Interviewer: The target is a DUF1292 domain-containing protein from Paenibacillaceae, and the site spans strands, adjoining loops and a helix. The binder is a nanobody.

Target sequence: MSVSITEAAMRRDAEGNYVGRTVFTLEGHAAHYEITFFSKKGKEWDYSLSFAGESGNEEQILELDAKLEEDDELFDRLLDAALDAEESDS

Starting nanobody: QVQLQESGGGLVQAGGSLRLSCTTSGFTSDNYNLSWFRQAPGEEREFVGRIRVFTGRTRYADSVKGRFTISRDNAKNTFYLQMNSLKTEDTAVYYCAALDFDVMKEYWGQGTQVTVSS

Folding the sequences together gives this model.
Amino acid sequence: MSVSITEAAMRRDAEGNYVGRTVFTLEGHAAHYEITFFSKKGKEWDYSLSFAGESGNEEQILELDAKLEEDDELFDRLLDAALDAEESDS
Amino acid sequence: QVQLQESGGGLVQAGGSLRLSCTTSGFTSDNYNLSWFRQAPGEEREFVGRIRVFTGRTRYADSVKGRFTISRDNAKNTFYLQMNSLKTEDTAVYYCAALDFDVMKEYWGQGTQVTVSS
């Protein structure tokens, strides 16, 4: 399954938590997806998956959400894109 | 204003069961995850389990998998943590917490004490 990442960002909130975001598309899917990441320490991550903009196929997004829990390579690729885009405060 | 309130804690004998409740208010959508954490004296707060409210999918820490179950009531304002086959090591203050992805805010309840006696 081919993944194309179109946006990525990571920031620290006022409490020091990591808040990340990756926008991407998948081959065979018309919808753009957004995954939002949250972590207190940068080691264990919670996430939410949604359509980025217009709604797409609900069966596909639910299947993708389940796949993200099982496919470490896909998850890490989306997370690494956000981590690599981390906002620097220098 | 999002609010979370735990209840149902108490003293229970090892091998027993207990159901905790987390009553929620103030959420405007299902774009949040609800988690249970616990903290024993002198220890760091430990993840217990989580439900992704939009999908209903749950996951659990290995230490409680198969013994604890998260569910939601039909009115969608209360989450439960059903705890079975309790062990003395489950003794802790249990917290419900929610991460609201619409505003990226974390909310915490006050905690409820669970004590498992041998």
């Amino acid at each position: 399954m081919s993944v194309s990442i179109t946006e990525a960002a990571m920031r620290r909130d006022a409490e020091g938590n990591y808040v990340g975001r990756t926008v991407f598309t998948l081959e065979g899917h018309a919808a753009h997806y957004e995954i939002t990441f949250f972590s207190k320490k940068g080691k264990e991550w919670d996430y939410s998956l949604s359509f980025a903009g217009e709604s797409g196929n609900e069966e596909q997004i639910l299947e993708l959400d389940a796949k993200l829990e099982e496919d470490d390579e896909l998850f890490d690729r989306l997370l690494d894109a956000a981590l690599d885009a981390e906002e620097s405060d220098s | 204003q999002v609010q979370l309130q735990e209840s149902g804690g108490g003293l229970v004998q090892a091998g027993g069961s207990l159901r905790l409740s987390c009553t929620t208010s103030g959420f405007t959508s299902d774009n949040y995850n609800l988690s249970w954490f616990r903290q024993a004296p002198g220890e760091e707060r430990e993840f217990v389990g989580r439900i992704r409210v939009f999908t209903g999918r749950t996951r659990y820490a290995d230490s409680v998998k198969g013994r604890f179950t998260i569910s939601r009531d039909n009115a969608k304002n209360t989450f439960y943590l059903q705890m079975n086959s309790l062990k003395t090591e489950d003794t802790a203050v249990y917290y419900c917490a929610a991460l609201d992805f619409d505003v990226m805010k974390e909310y915490w309840g006050q905690g409820t004490q669970v004590t498992v006696s041998s």

Designer: Numbering runs sequentially along each chain, without an antibody scheme. The structures and binding effects, however plausible, are computed rather than measured.

Interviewer: Take binder replacements N33→V and R50→P. N33 hydrogen-bonds to target D46 and the Y47 backbone, while R50 salt-bridges to D46. Would this design be preferred over the start?

Designer: No, the start is predicted to bind far better and remains our baseline, the best design so far. The variant has no reliable pose, plausibly because target D46 loses two polar partners.

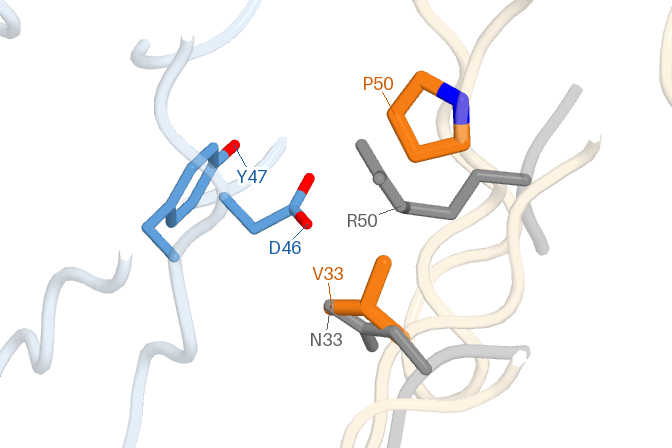
N33→V and R50→P beside target D46 and Y47, with old side chains gray, new ones orange and target residues blue. Each close-up shows one of several predicted models, with close polar atoms joined by dashes; the discussion ignores those that don't recur across predictions.

Interviewer: N33→R, T55→L and L99→P alter that same asparagine, a threonine grazing target L62 and D65, and a leucine against target F38 and D46. In which direction do they push binding?

Designer: Sharply downward, in the prediction, with no dependable placement. Arginine may crowd the strand, or proline may distort CDR3.

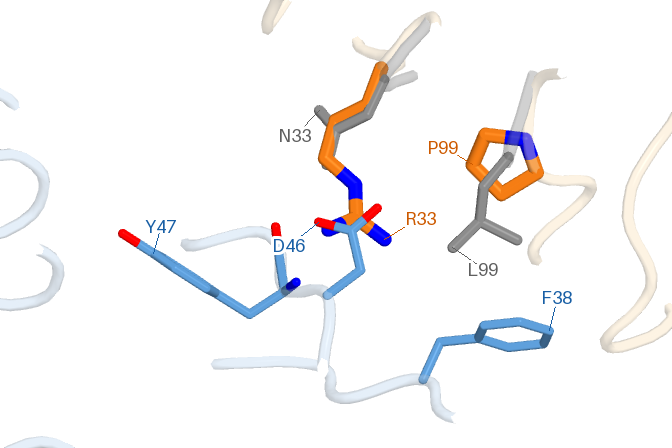
N33→R and L99→P overlaid on the earlier pose, with target F38, D46 and Y47.

Interviewer: Binder R52 pairs with target D46 and E69 and holds Y47; binder F101 lies across target T36, D46, Y47 and S48. Do R52→Y and F101→V favour complex formation?

Designer: It is computed to be strongly disfavoured, and the pose is uncertain. Losing a positive charge and a broad ring could both matter.

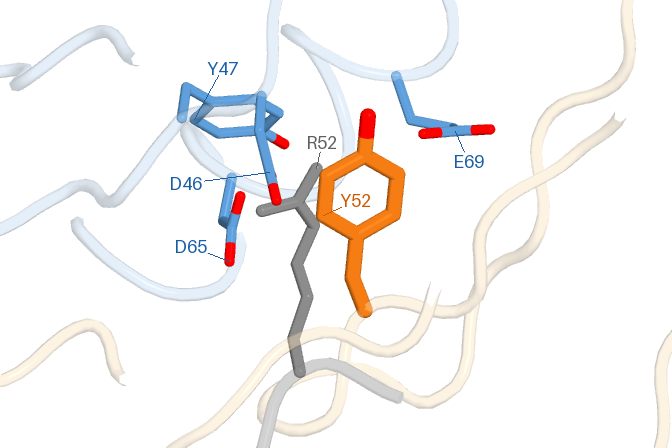
R52→Y near target D46, Y47, D65 and E69.

Interviewer: F101→L changes that ring, and E106→D shortens the partner of target K40. Is this design worse?

Designer: No, it is predicted to be about equivalent, so the baseline stays. L101 keeps only target S48. D106 retains the salt bridge and meets target F38, but approaches the like-charged E15. New framework contacts with target E44 and K40 may offset the losses.

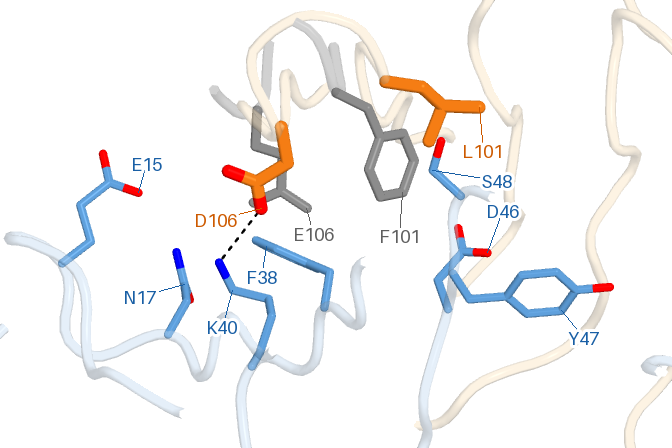
F101→L and E106→D with target E15, F38, K40 and S48.

Interviewer: Consider T55→F and R57→V in CDR2. T55 only skims the helix, while R57 salt-bridges to target D65 and touches A66. Would this variant be preferred?

Designer: Yes, it is predicted to bind better and becomes the baseline. F55 rests on target I61, L62 and D65, and V57 on D65 and A66. Covering the helix's hydrophobic patch probably outweighs the lost salt bridge.

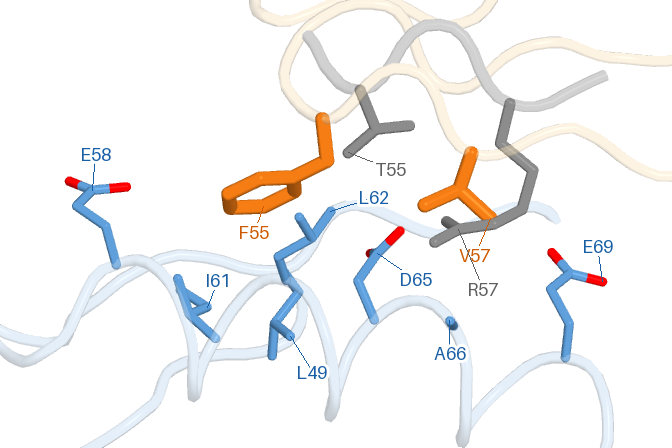
T55→F and R57→V with target I61, L62, D65 and A66.

Interviewer: Which way do F55→R and F101→Y push binding, replacing the rings on helix and strands respectively?

Designer: Downward, by prediction, despite added polar contacts. R55 reaches target E58 and the L49 backbone, and Y101 hydrogen-bonds to the backbone of target D46 and Y47. Those bonds may not repay the cost of stripping water from polar groups.

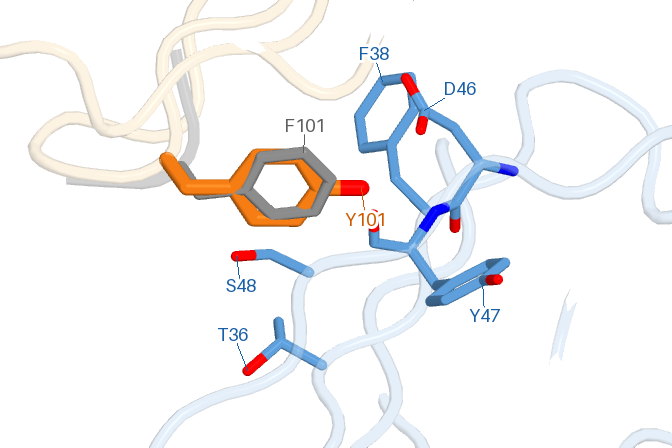
F101→Y with target T36, D46, Y47 and S48.

Interviewer: Binder R59 now pairs with target E69, and F101 still covers the strands. Is the complex favoured by R59→K and F101→A?

Designer: Disfavoured, as modelled. K59 keeps the salt bridge, whereas A101 scarcely reaches target S48, so the missing ring is the likelier cause.

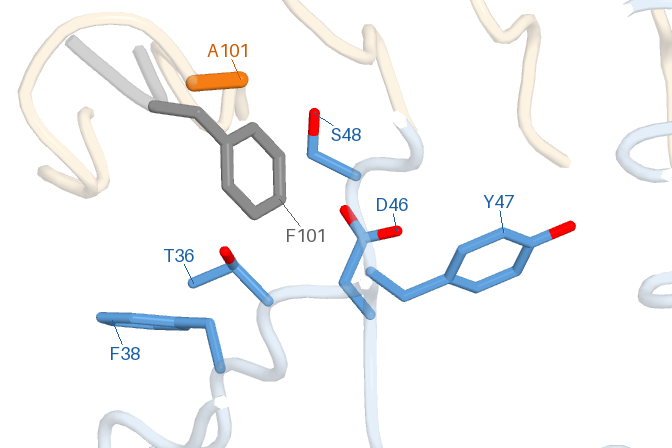
F101→A with target T36, D46, Y47 and S48.

Interviewer: With V57→R and K105→R, the valine touches target D65 and A66, and the lysine has no lasting contact. Is the variant worse?

Designer: No, it is predicted to be better, and both replacements carry forward. R57 regains its bridge to target D65, touches A66 and E69, and hydrogen-bonds to the L62 backbone. Binder F55 also reaches target L49. Since R105 stays unengaged, arginine 57 on the acidic helix seems the likelier contributor.

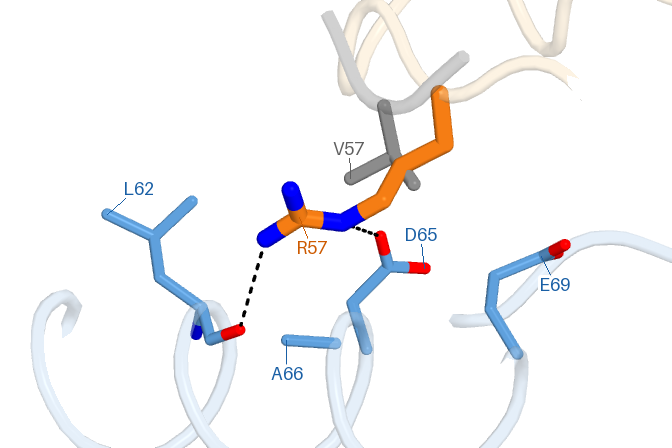
V57→R with target L62, D65, A66 and E69.

Interviewer: N33→T, R50→K and F55→W change two partners of target D46 and the ring on the helix. Would that design be preferred?

Designer: No, the baseline is expected to bind far better. The pose moves, and T33 hardly meets target D46, though K50 still pairs with it. W55 hydrogen-bonds to target D65 but loses L49. Either the lost asparagine bonds or the bulkier ring could be responsible.

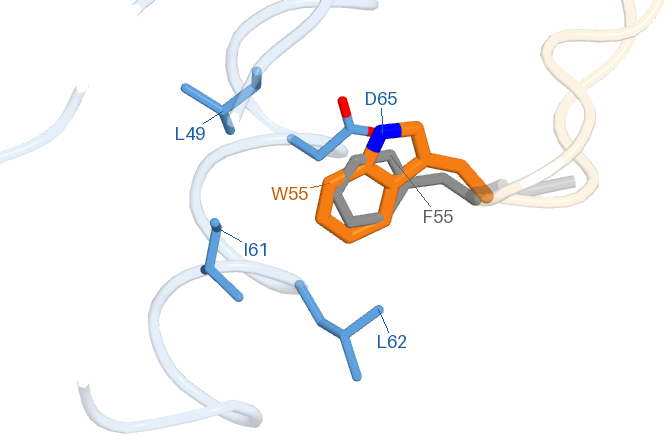
F55→W with target L49, I61, L62 and D65.

Interviewer: Binder F55 and R57 together span target L49 and the helix. Where do F55→T and R57→G take binding?

Designer: Predicted binding falls. T55 hydrogen-bonds to target D65 but gives up L49 and I61, and G57 only brushes D65. The helix is probably held too loosely.

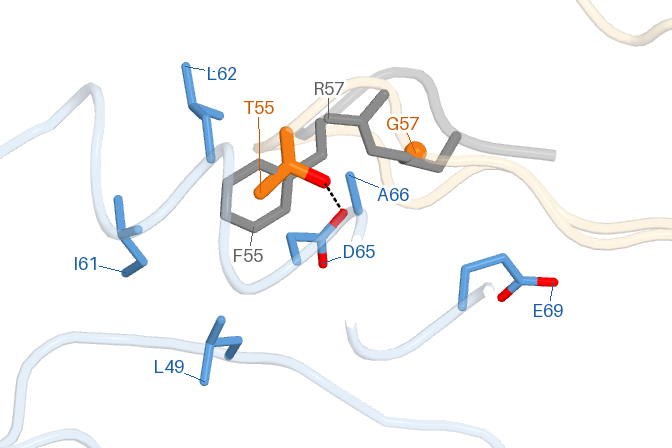
F55→T and R57→G with target L49, I61, L62, D65 and E69.

Interviewer: L34→V, D102→E and V103→T replace residues without steady target contacts. Is complex formation favoured or disfavoured?

Designer: Favoured, the prediction says, and all three join the baseline. None gains a steady contact, although binder E106 now leans on target F38. The contacts don't really explain this; a subtle change in loop shape is possible.

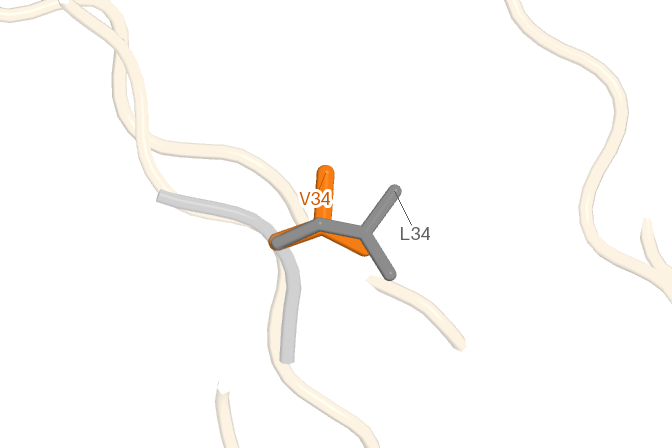
L34→V, with no target residue near enough to draw.

Interviewer: Take F55→T, M104→I and R105→K. F55 covers the hydrophobic patch, M104 lies on target V19, T36 and F38, and R105 is unengaged. Is this worse?

Designer: Yes, far worse by prediction. T55 again loses target L49 and I61, I104 loses target T36, and binder R57 drops its backbone hydrogen bond. Thinner packing on both helix and strands is a likely reason.

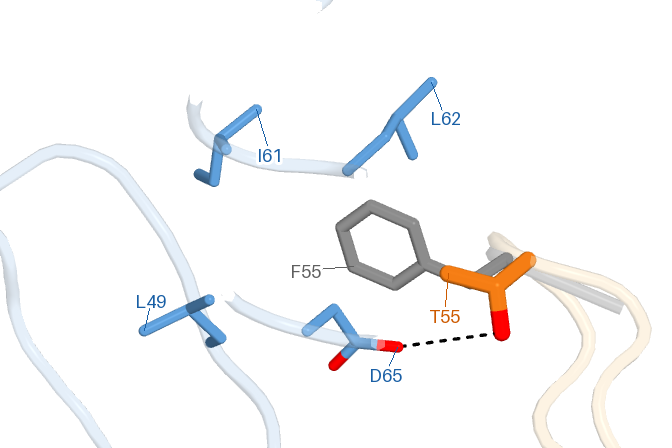
F55→T with target L49, I61, L62 and D65.

Interviewer: Would F55→T be preferred alongside E106→L, whose glutamate touches target F38 and pairs with K40?

Designer: No, modelled binding is far better for the baseline. L106 touches both residues but cannot form a salt bridge, and T55 keeps only target D65. Both losses plausibly count.

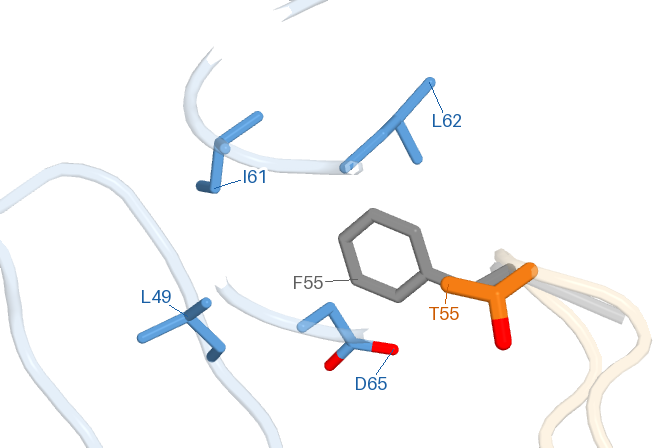
F55→T beside target L49, I61, L62 and D65.

Interviewer: Binder R52 now holds target Y47, D65 and E69, with F101 on the strands. In which direction do R52→K and F101→Y push binding?

Designer: Steeply downward, as computed, leaving no trustworthy pose. Y101 is compatible with a pose in an earlier design, so suspicion falls on lysine, which may be unable to reach several partners as arginine's broad tip does.

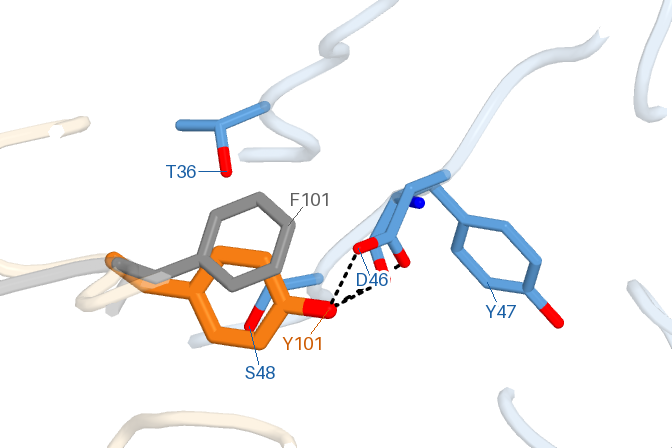
F101→Y beside target T36, D46, Y47 and S48.

Interviewer: F55→K and M104→Q replace the residues covering the helix patch and target V19, T36 and F38. Do they favour the complex?

Designer: They are predicted to disfavour it heavily, and no clear pose emerges. Polar side chains probably suit these largely nonpolar surfaces poorly.

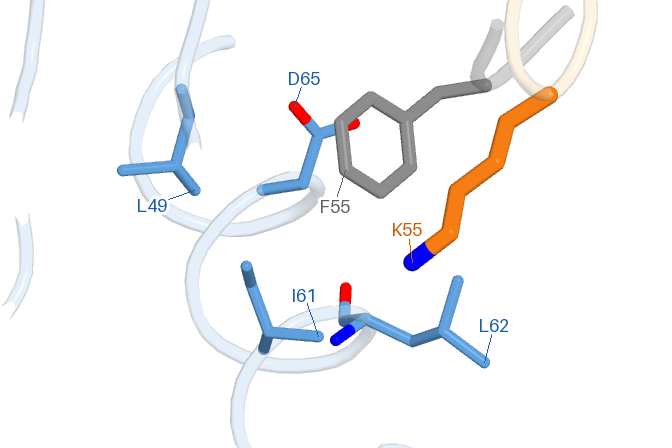
F55→K overlaid on the earlier pose, with target L49, I61, L62 and D65.

Interviewer: Is the design worse with F55→T on the helix patch and E102→D, at a position without steady contact?

Designer: Yes, much worse in the prediction. T55 merely grazes target L62 and D65, and D102 stays unengaged. That points to the ring, though reversing part of the earlier three-residue gain may contribute.

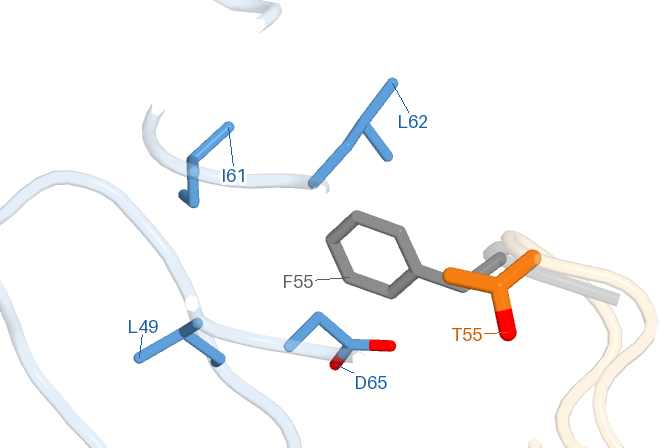
F55→T near target L49, I61, L62 and D65.

Interviewer: Binder L99 rests on target F38 and D46, beside F101 on the strands. Would L99→D with F101→W be preferred?

Designer: No, the baseline's predicted binding is far stronger, and the variant cannot be placed reliably. Aspartate may repel target D46, and tryptophan may be too large.

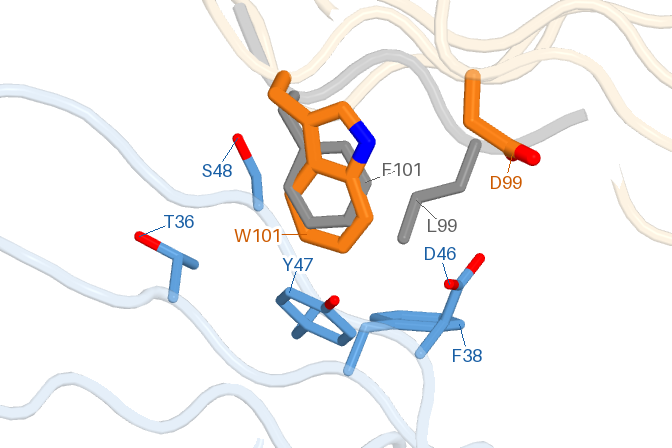
L99→D and F101→W with target T36, F38, D46, Y47 and S48.

Interviewer: N33→Q lengthens the partner of target D46 and Y47, while F55→T replaces the ring on the helix. Which way does binding move?

Designer: Far downward, as modelled. Q33 keeps target D46 but misses the Y47 backbone, T55 hardly reaches the helix, and binder R52 loses its bridge to target D65. The damage may be shared between both parts of the site.

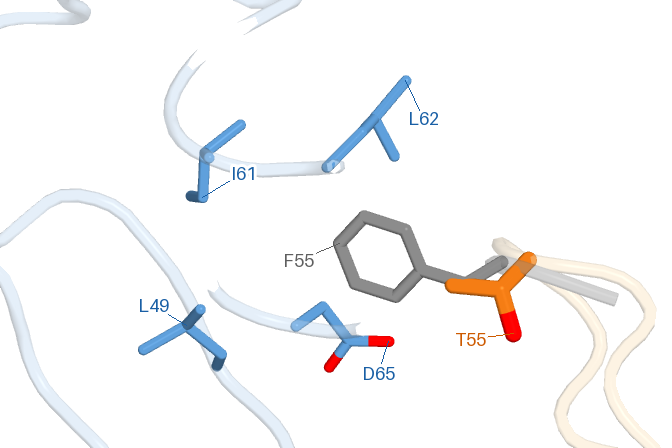
F55→T alongside target L49, I61, L62 and D65.

Interviewer: Binder N33 bonds to target D46 and Y47, and R50 now bridges to target E44 and D46. Is complex formation favoured by N33→S and R50→I?

Designer: Strongly disfavoured, by prediction. Both new residues still contact target D46, but the salt bridges and the Y47 backbone bond disappear. Touching this acidic stretch is apparently not enough without matching its charge and hydrogen bonding.

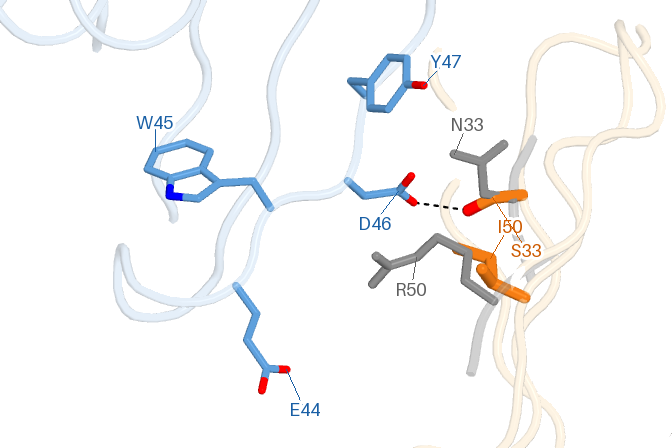
N33→S and R50→I with target E44, W45, D46 and Y47.

Interviewer: Which design is best overall?

Designer: The one carrying L34→V, T55→F, D102→E, V103→T and K105→R, with R57 restored. It is predicted to bind far better than the start, with a confidently modelled interface.

Final sequence: QVQLQESGGGLVQAGGSLRLSCTTSGFTSDNYNVSWFRQAPGEEREFVGRIRVFFGRTRYADSVKGRFTISRDNAKNTFYLQMNSLKTEDTAVYYCAALDFETMREYWGQGTQVTVSS

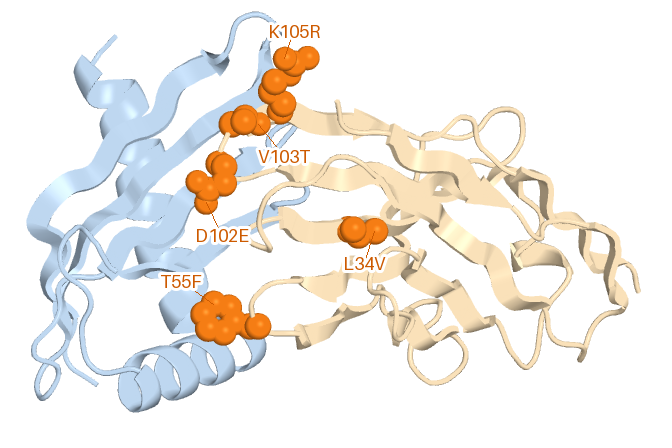
The final complex, with the target pale blue, the binder pale orange and side chains differing from the start as orange spheres.

Interviewer: What does this target want from a binder?

Designer: The predictions favour a polar, positively charged centre flanked by hydrophobic packing. Binder arginines 50, 52 and 57 meet the acidic target residues E44, D46, D65 and E69, while binder N33 has the length to bond with both target D46 and the Y47 backbone.

On one side, phenylalanine at binder position 55 covers target L49, I61 and L62. On the other, binder L99, F101 and M104 cover the strands around target V19, T36 and F38, and an acidic residue at binder position 106 pairs with target K40.

Because the replacements come in groups, individual preferences are inferences. Still, the predictions argue against swapping out binder N33 or the central arginines, putting small or charged residues at 55, or placing an acid at 99. At 101, leucine appears tolerable, but designs with the other alternatives tried fare worse than those keeping phenylalanine.